Interviewer: The target is a cysteine hydrolase from Actinomycetes: MPGTALLEIDFQGWIVALVDDPAVVTRAERVRVAQRARGAHLFCLRYLDADGGERGDPRSAEARFIPALAPPADALVLSKSGRDAFDDPDLETNLRIRGVAHVVLTGLLTDHGVLHAARSAHRLGFEVTVIADACRSDTAANHDAGLRALTSLGAHVR

The starting minibinder is: MTPVEKLKGRVFKGFVKEERRIIKEMEESGLYTEEDVKAMREVFLGIYKEALEFFAKAEKREAKARGE

In silico complex, binder last:
């Protein structure tokens, strides 16, 4: 039976501060609880500026995971400095080694990191589900554009 | 990490790297359709499944040997 992974994209202090609906965090918590109860593997992804500074230091208030979505001990934490989490082949490797065939995405921003990761996962042969209410962007318009792009590439938007 | 777990990681890292190289070559050549690329990805998904089964058996044997 193919496995499922939940990929949480960039729930970090400075990025959450950009979104138009911070209640997205509570909805992402609910998705995490539900997916883990079904046995999904949890991946917590974060963006770190390559050139350092507060947004490059995972311990800083800017770059750390927000406390409500802090990674539990059994989560895999992966860091990236680009827009697409799949640019680092370790993400794909860790999904394959765990028998994952279905990727569920939550995160920020809908039209950036989430969209890029979904497109790559789809191209790589994973089934892709995006939980729309657990994604947000800096504006409602950018969020809606992100959802349309996700649907167009063949992701299941719920 | 046990020796079996370490080998498993190396094997899968190799398969993922090779799949990416082959798919890129297929796409850049202009000789293959999107259906051809999808079919090749399905071949690699089959390889991953078989390798997972192989390593599940090896991990069981290793665990039993440690308990003896």
């Amino acid at each position: 039976m193919p496995g499922t992974a939940l990929l949480e994209i960039d729930f970090q202090g400075w990025i959450v501060a950009l979104v138009d609906d911070p209640a997205v965090v509570t909805r992402a918590e609910r998705v995490r609880v539900a997916q883990r109860a079904r046995g999904a593997h949890l991946f917590c992804l974060r963006y770190l500026d390559a050139d350092g500074g507060e947004r490059g230091d995972p311990r800083s208030a800017e770059a750390r995971f927000i406390p409500a979505l802090a990674p539990p001990a059994d989560a895999l934490v992966l860091s990236k400095s680009g827009r697409d989490a799949f640019d680092d082949p370790d993400l794909e490797t860790n999904l394959r080694i765990r028998g994952v065939a279905h990727v569920v995405l939550t995160g920020l921003l809908t039209d950036h990191g989430v969209l890029h990761a979904a497109r790559s996962a789809h191209r790589l042969g994973f089934e892709v589900t995006v939980i729309a209410d657990a994604c947000r962007s800096d504006t409602a318009a950018n969020h809606d554009a992100g959802l349309r792009a996700l649907t167009s590439l063949g992701a299941h938007v719920r | 990490m046990t020796p079996v777990e370490k080998l498993k990681g190396r094997v899968f890292k190799g398969f993922v790297k090779e799949e990416r190289r082959i798919i890129k070559e297929m796409e850049e050549s202009g000789l293959y359709t999107e259906e051809d690329v999808k079919a090749m990805r399905e071949v690699f998904l089959g390889i991953y499944k078989e390798a997972l089964e192989f390593f599940a058996k090896a991990e069981k044997r290793e665990a039993k040997a440690r308990g003896e």

All structures and binding effects here are computed predictions, not measurements.

True or false: p.Leu45Met is predicted to boost the binder's affinity.

Designer: False; predicted affinity drops. Leu45, on the binder's second helix, only grazes the target's Arg96 and Gly125. With the more flexible methionine, the binder has no reliable placement, which such faint contacts don't explain. The starting design remains our template, the best so far.

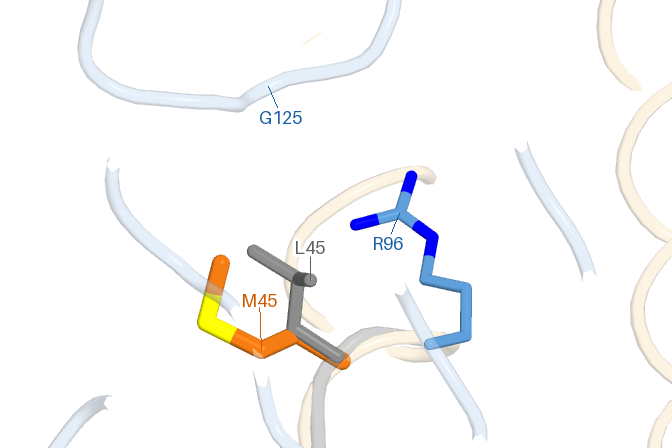
p.Leu45Met overlaid on the template's pose near Arg96 and Gly125, with the old side chain gray, the new one orange and target residues blue. Throughout, dashed lines are the polar contacts of just the one model drawn; the text counts only contacts that most of the models share.

Interviewer: Would p.Phe12Tyr + p.Lys13Val + p.Leu52Tyr change predicted binding?

Designer: Yes, it weakens, and the pose becomes uncertain. On the binder's first helix, Phe12 rests against the target's Arg96 and Ile97, while Lys13 forms a salt bridge with Asp90. Leu52, on the second, also meets Ile97. Losing the bridge or crowding Ile97 could hurt, but the swaps can't be separated.

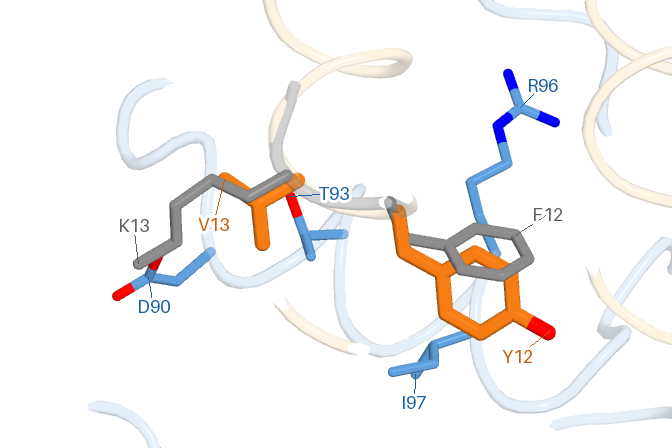
p.Phe12Tyr and p.Lys13Val overlaid on the template's pose, with target Asp90, Thr93, Arg96 and Ile97.

Interviewer: How should p.Phe12Pro + p.Leu52Glu rank against the template?

Designer: Below it in predicted binding, with no dependable pose. Both original side chains cover the target's hydrophobic Ile97. Proline removes a ring and may bend the helix, while glutamate brings charge to a greasy contact.

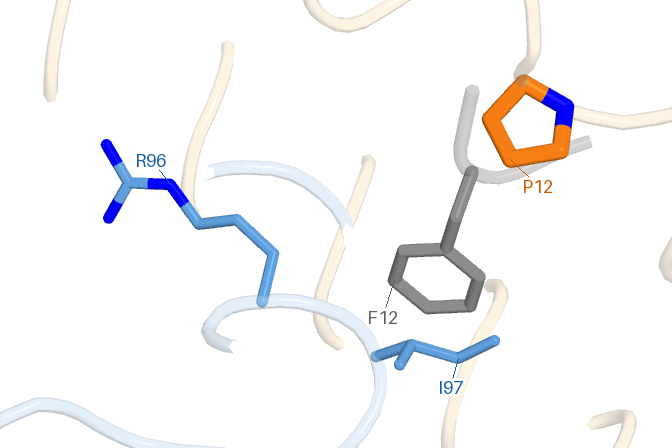
p.Phe12Pro overlaid on the template's pose beside target Arg96 and Ile97.

Interviewer: After p.Phe12His + p.Arg20Lys + p.Leu52Asp, is the binder expected to attach better?

Designer: No, less well, and its placement is unresolved. The binder's Arg20 hydrogen-bonds to the target's Phe86 backbone, lies against Pro89 and pairs with Glu92. Lysine keeps the charge but offers fewer hydrogen-bond donors. Both other swaps add polarity beside Ile97, so blame may be shared.

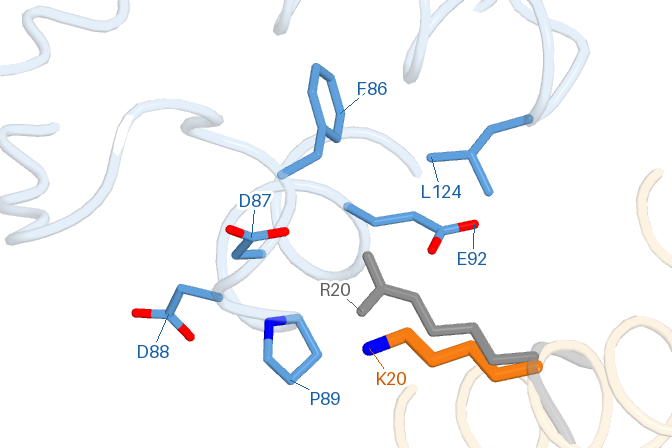
p.Arg20Lys overlaid on the template's pose near target Phe86, Pro89 and Glu92.

Interviewer: Does p.Tyr48His disrupt the modelled association?

Designer: Yes, association is predicted to suffer, and no clear pose emerges. Tyr48, on the binder's second helix, leans on the target's Arg96. Aromatic rings pack well against arginine, and histidine's smaller, more polar ring probably does so less well.

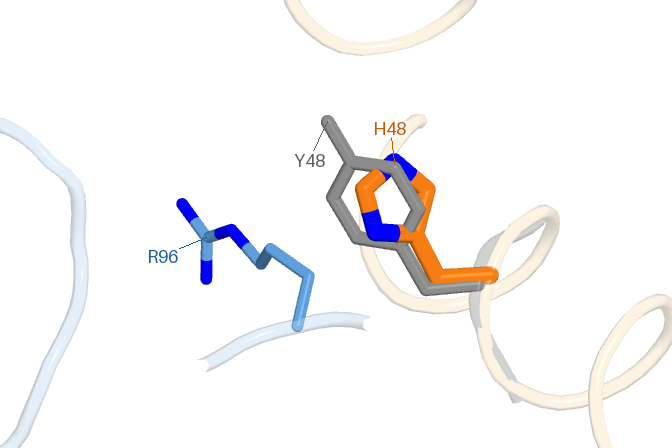
p.Tyr48His overlaid on the template's pose beside target Arg96.

Interviewer: Report the expected outcome of p.Phe12Ile + p.Val16Pro.

Designer: Binding is likely impaired, with no trustworthy pose. The binder's Val16 sits against the target's Glu92 and Thr93, and proline there would break a backbone hydrogen bond mid-helix. Isoleucine also lacks Phe12's flat face for Arg96 and Ile97.

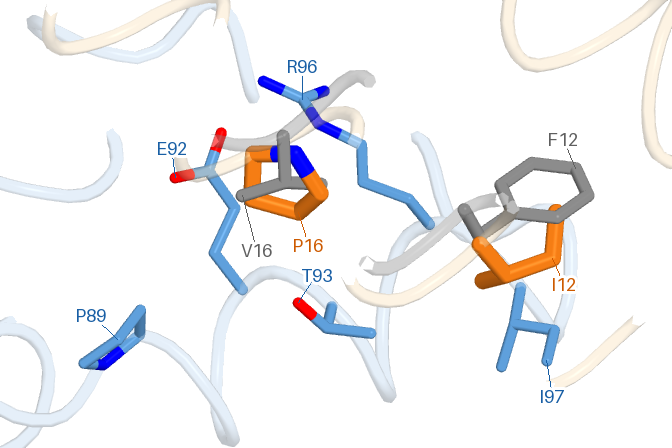
p.Phe12Ile and p.Val16Pro overlaid on the template's pose, with target Glu92, Thr93, Arg96 and Ile97.

Interviewer: True or false: p.Phe12Tyr + p.Lys17His + p.Val43Ile would raise predicted affinity.

Designer: True, by a large margin, and this becomes the template. Tyr12 keeps phenylalanine's contacts with the target's Arg96 and Ile97. On the same helix, Lys17 had no lasting contact, whereas His17 settles against the target's Pro89. Position 43, on the second helix, makes no steady contact either way, and the binder's Arg41 loses its packing against Leu124. The new ring on proline is a plausible contributor, though no swap is isolated.

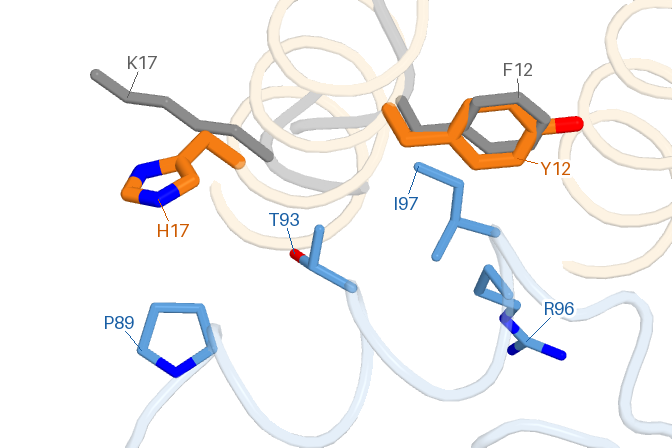
p.Phe12Tyr and p.Lys17His with target Pro89, Thr93, Arg96 and Ile97.

Interviewer: Would p.His17Trp + p.Arg41Leu + p.Tyr48Gln bind any differently?

Designer: Yes, much more weakly, by prediction. Trp17 still meets the target's Pro89, and Gln48 still meets Arg96, though without a ring. On the second helix, Arg41's hydrogen bond to the target's Arg123 backbone gives way to leucine brushing Arg123 and Leu124. Losing the ring at 48 may matter, given the histidine result there.

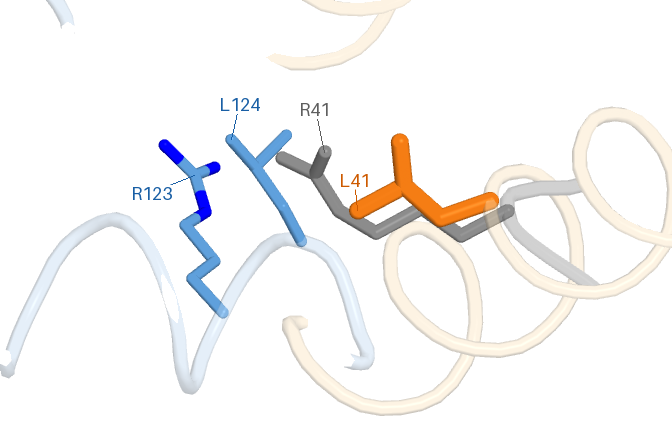
p.Arg41Leu beside target Arg123 and Leu124.

Interviewer: Where does p.Val16His + p.Glu19Ser rank?

Designer: Far below the template in predicted binding, without a settled pose. Val16 fits against the target's Pro89, Glu92 and Thr93, where histidine may be too bulky. Serine removes a like-charge pairing between the binder's Glu19 and the target's Glu92, but any relief doesn't rescue the design.

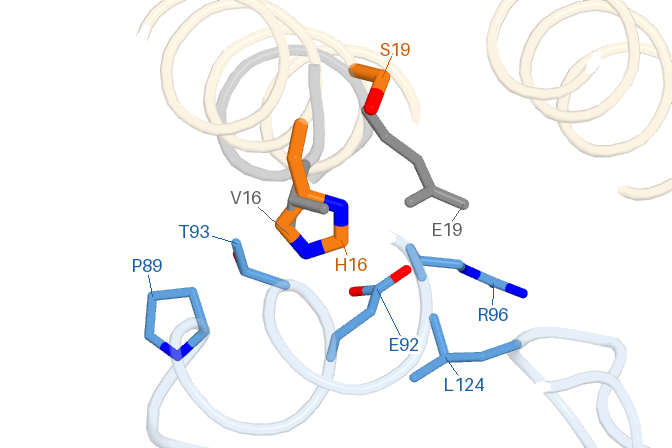
p.Val16His and p.Glu19Ser overlaid on the template's pose near target Pro89, Glu92 and Thr93.

Interviewer: Is the binder expected to attach better after p.Leu45Gln?

Designer: Yes, it does, and the swap is carried forward. Leucine only skimmed the target's Arg96 and Leu124, whereas glutamine hydrogen-bonds to the Leu124 backbone. That suggests this spot suits a polar amide, offering a bond that neither leucine's nor methionine's side chain can donate.

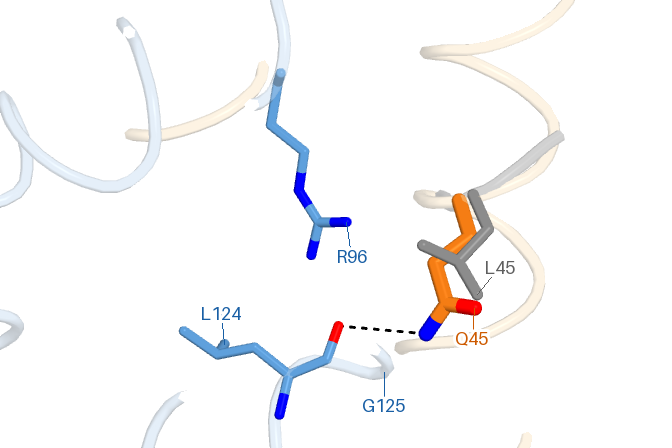
p.Leu45Gln with target Arg96, Leu124 and Gly125.

Interviewer: Does p.Arg20Leu + p.Leu52Lys disrupt association?

Designer: Yes, severely in the prediction, leaving the pose in doubt. Arg20 now bonds to the backbones of the target's Phe86 and Asp87, besides contacting Pro89 and Glu92. Leucine can supply neither those bonds nor the salt bridge. Lysine also puts a charge where Leu52 lay against the target's Gly99.

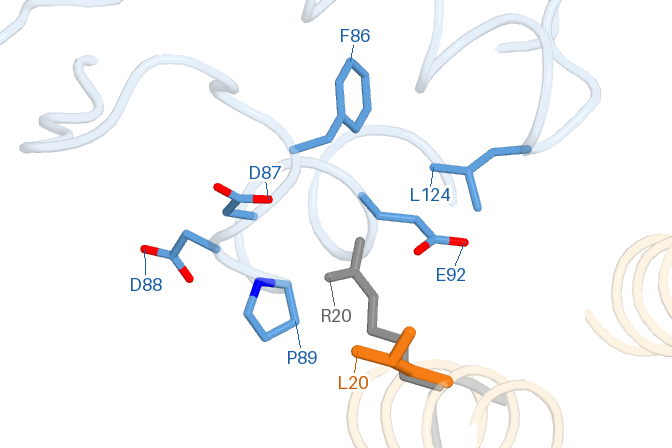
p.Arg20Leu overlaid on the template's pose near target Phe86, Asp87, Pro89 and Glu92.

Interviewer: What is the expected outcome of p.Val16Ile + p.Arg20Val?

Designer: Binding is likely much impaired, and the binder can't be placed with confidence. Isoleucine adds just one carbon where Val16 meets the target's Glu92 and Thr93. Valine at 20 forfeits arginine's reach, charge and hydrogen bonds, making it the likelier culprit.

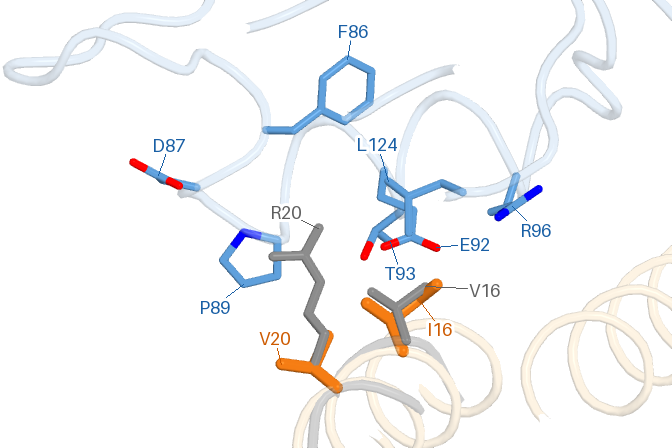
p.Val16Ile and p.Arg20Val overlaid on the template's pose near target Phe86, Asp87, Glu92 and Thr93.

Interviewer: True or false: p.Glu19Pro + p.Arg20Ile + p.Leu52Gln would boost predicted affinity.

Designer: False; it falls sharply, with no convincing pose. Proline removes Glu19's repulsion with the target's Glu92 but probably distorts the helix. Isoleucine can't reproduce Arg20's polar network, and glutamine alters Leu52's contact with the target's Gly99.

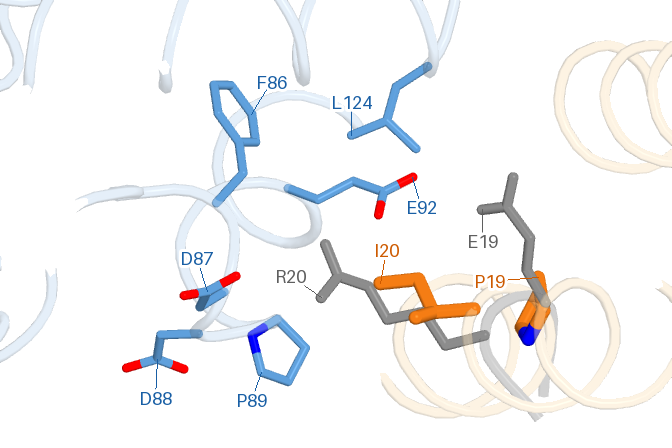
p.Glu19Pro and p.Arg20Ile overlaid on the template's pose near target Phe86, Asp87, Pro89 and Glu92.

Interviewer: Would p.Tyr12Phe + p.Lys13Arg + p.Arg41Glu change predicted binding?

Designer: No, it is essentially level, so the template stays. Either ring at 12 covers the target's Arg96 and Ile97, and either side chain at 13 only grazes Thr93. Arg41 lay against the target's like-charged Arg123, while glutamate merely brushes Arg123 and Leu124. Elsewhere, the binder's Glu19 gains a salt bridge to Arg96 and Leu52 regains Ile97, but Gln45 loses its hydrogen bond. These changes may cancel.

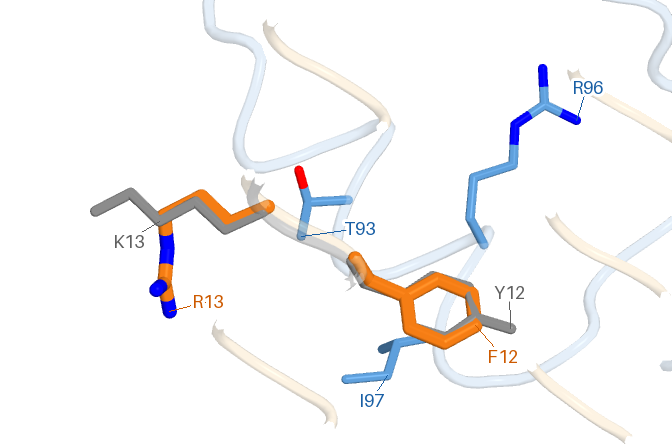
p.Tyr12Phe and p.Lys13Arg with target Thr93, Arg96 and Ile97.

Interviewer: How should p.Tyr12Glu + p.Leu52Tyr rank?

Designer: Far below the template in predicted binding, and its pose is unreliable. Glutamate might attract the target's Arg96, but it removes the ring covering that residue and Ile97. Tyrosine at 52 may also be too large beside the target's Gly99.

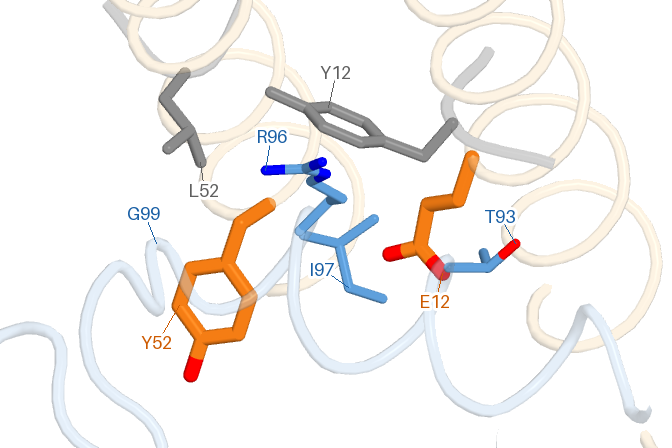
p.Tyr12Glu and p.Leu52Tyr overlaid on the template's pose near target Arg96, Ile97 and Gly99.

Interviewer: After p.Tyr12Phe + p.Ile23Val, is attachment expected to be better?

Designer: Yes, it improves, giving a new template. Phe12 retains the contacts with the target's Arg96 and Ile97, and position 23, on the first helix, has no steady contact before or after. The binder's Arg41 regains Leu124 and its Leu52 regains Ile97, suggesting a subtle reseating that can't be credited to either swap alone.

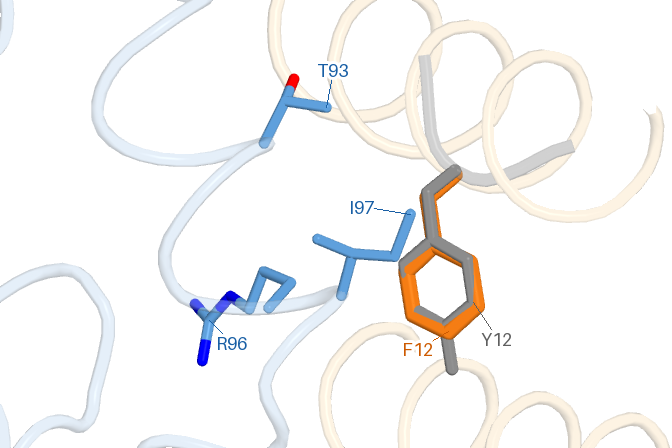
p.Tyr12Phe with target Thr93, Arg96 and Ile97.

Interviewer: Does p.His17Tyr + p.Arg20Met disrupt association?

Designer: Yes, the predicted loss is large, and no firm pose remains. Tyrosine enlarges the ring that met the target's Pro89. Methionine is long, but lacks the charged tip with which Arg20 engages Phe86, Asp87 and Glu92, probably the greater loss.

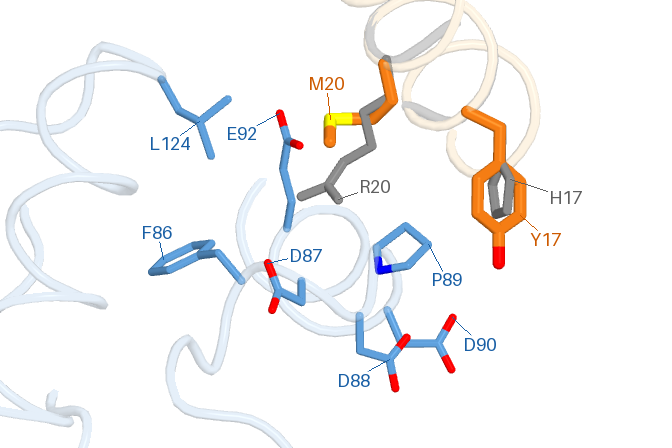
p.His17Tyr and p.Arg20Met overlaid on the template's pose near target Phe86, Asp87, Pro89 and Glu92.

Interviewer: Which design is best overall?

Designer: The one carrying p.Lys17His + p.Ile23Val + p.Val43Ile + p.Leu45Gln, with Phe12 restored. It is predicted to bind far better than the start, with a confidently modelled interface.

Its sequence is: MTPVEKLKGRVFKGFVHEERRIVKEMEESGLYTEEDVKAMREIFQGIYKEALEFFAKAEKREAKARGE

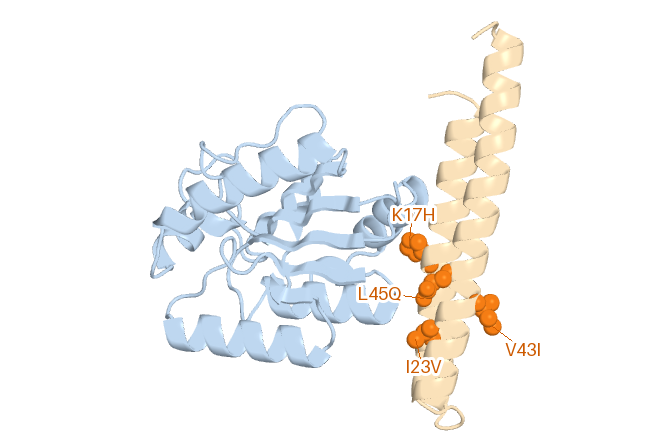
The final complex, with the target pale blue, the binder pale orange and side chains that differ from the start as orange spheres.

Interviewer: What does this target want from a binder?

Designer: The predictions favor covering the target's Arg96 and Ile97, with phenylalanine or tyrosine at binder position 12, tyrosine at 48 and leucine at 52, flanked by Lys8. They favor compact valine at 16 against Glu92 and Thr93, histidine at 17 on Pro89, and arginine at 20 to engage Glu92 and the Phe86 and Asp87 backbones. Glutamine is preferred at 45, although its hydrogen bond isn't among the final model's main contacts. Positions 13 and 41 look more tolerant.

They disfavor prolines in the first helix, methionine at 45, histidine at 48, and charged or polar replacements for the side chains covering Ile97. Every design replacing Arg20, Val16 or Leu52 fares worse, though always with other swaps alongside, so the predictions favor keeping all three.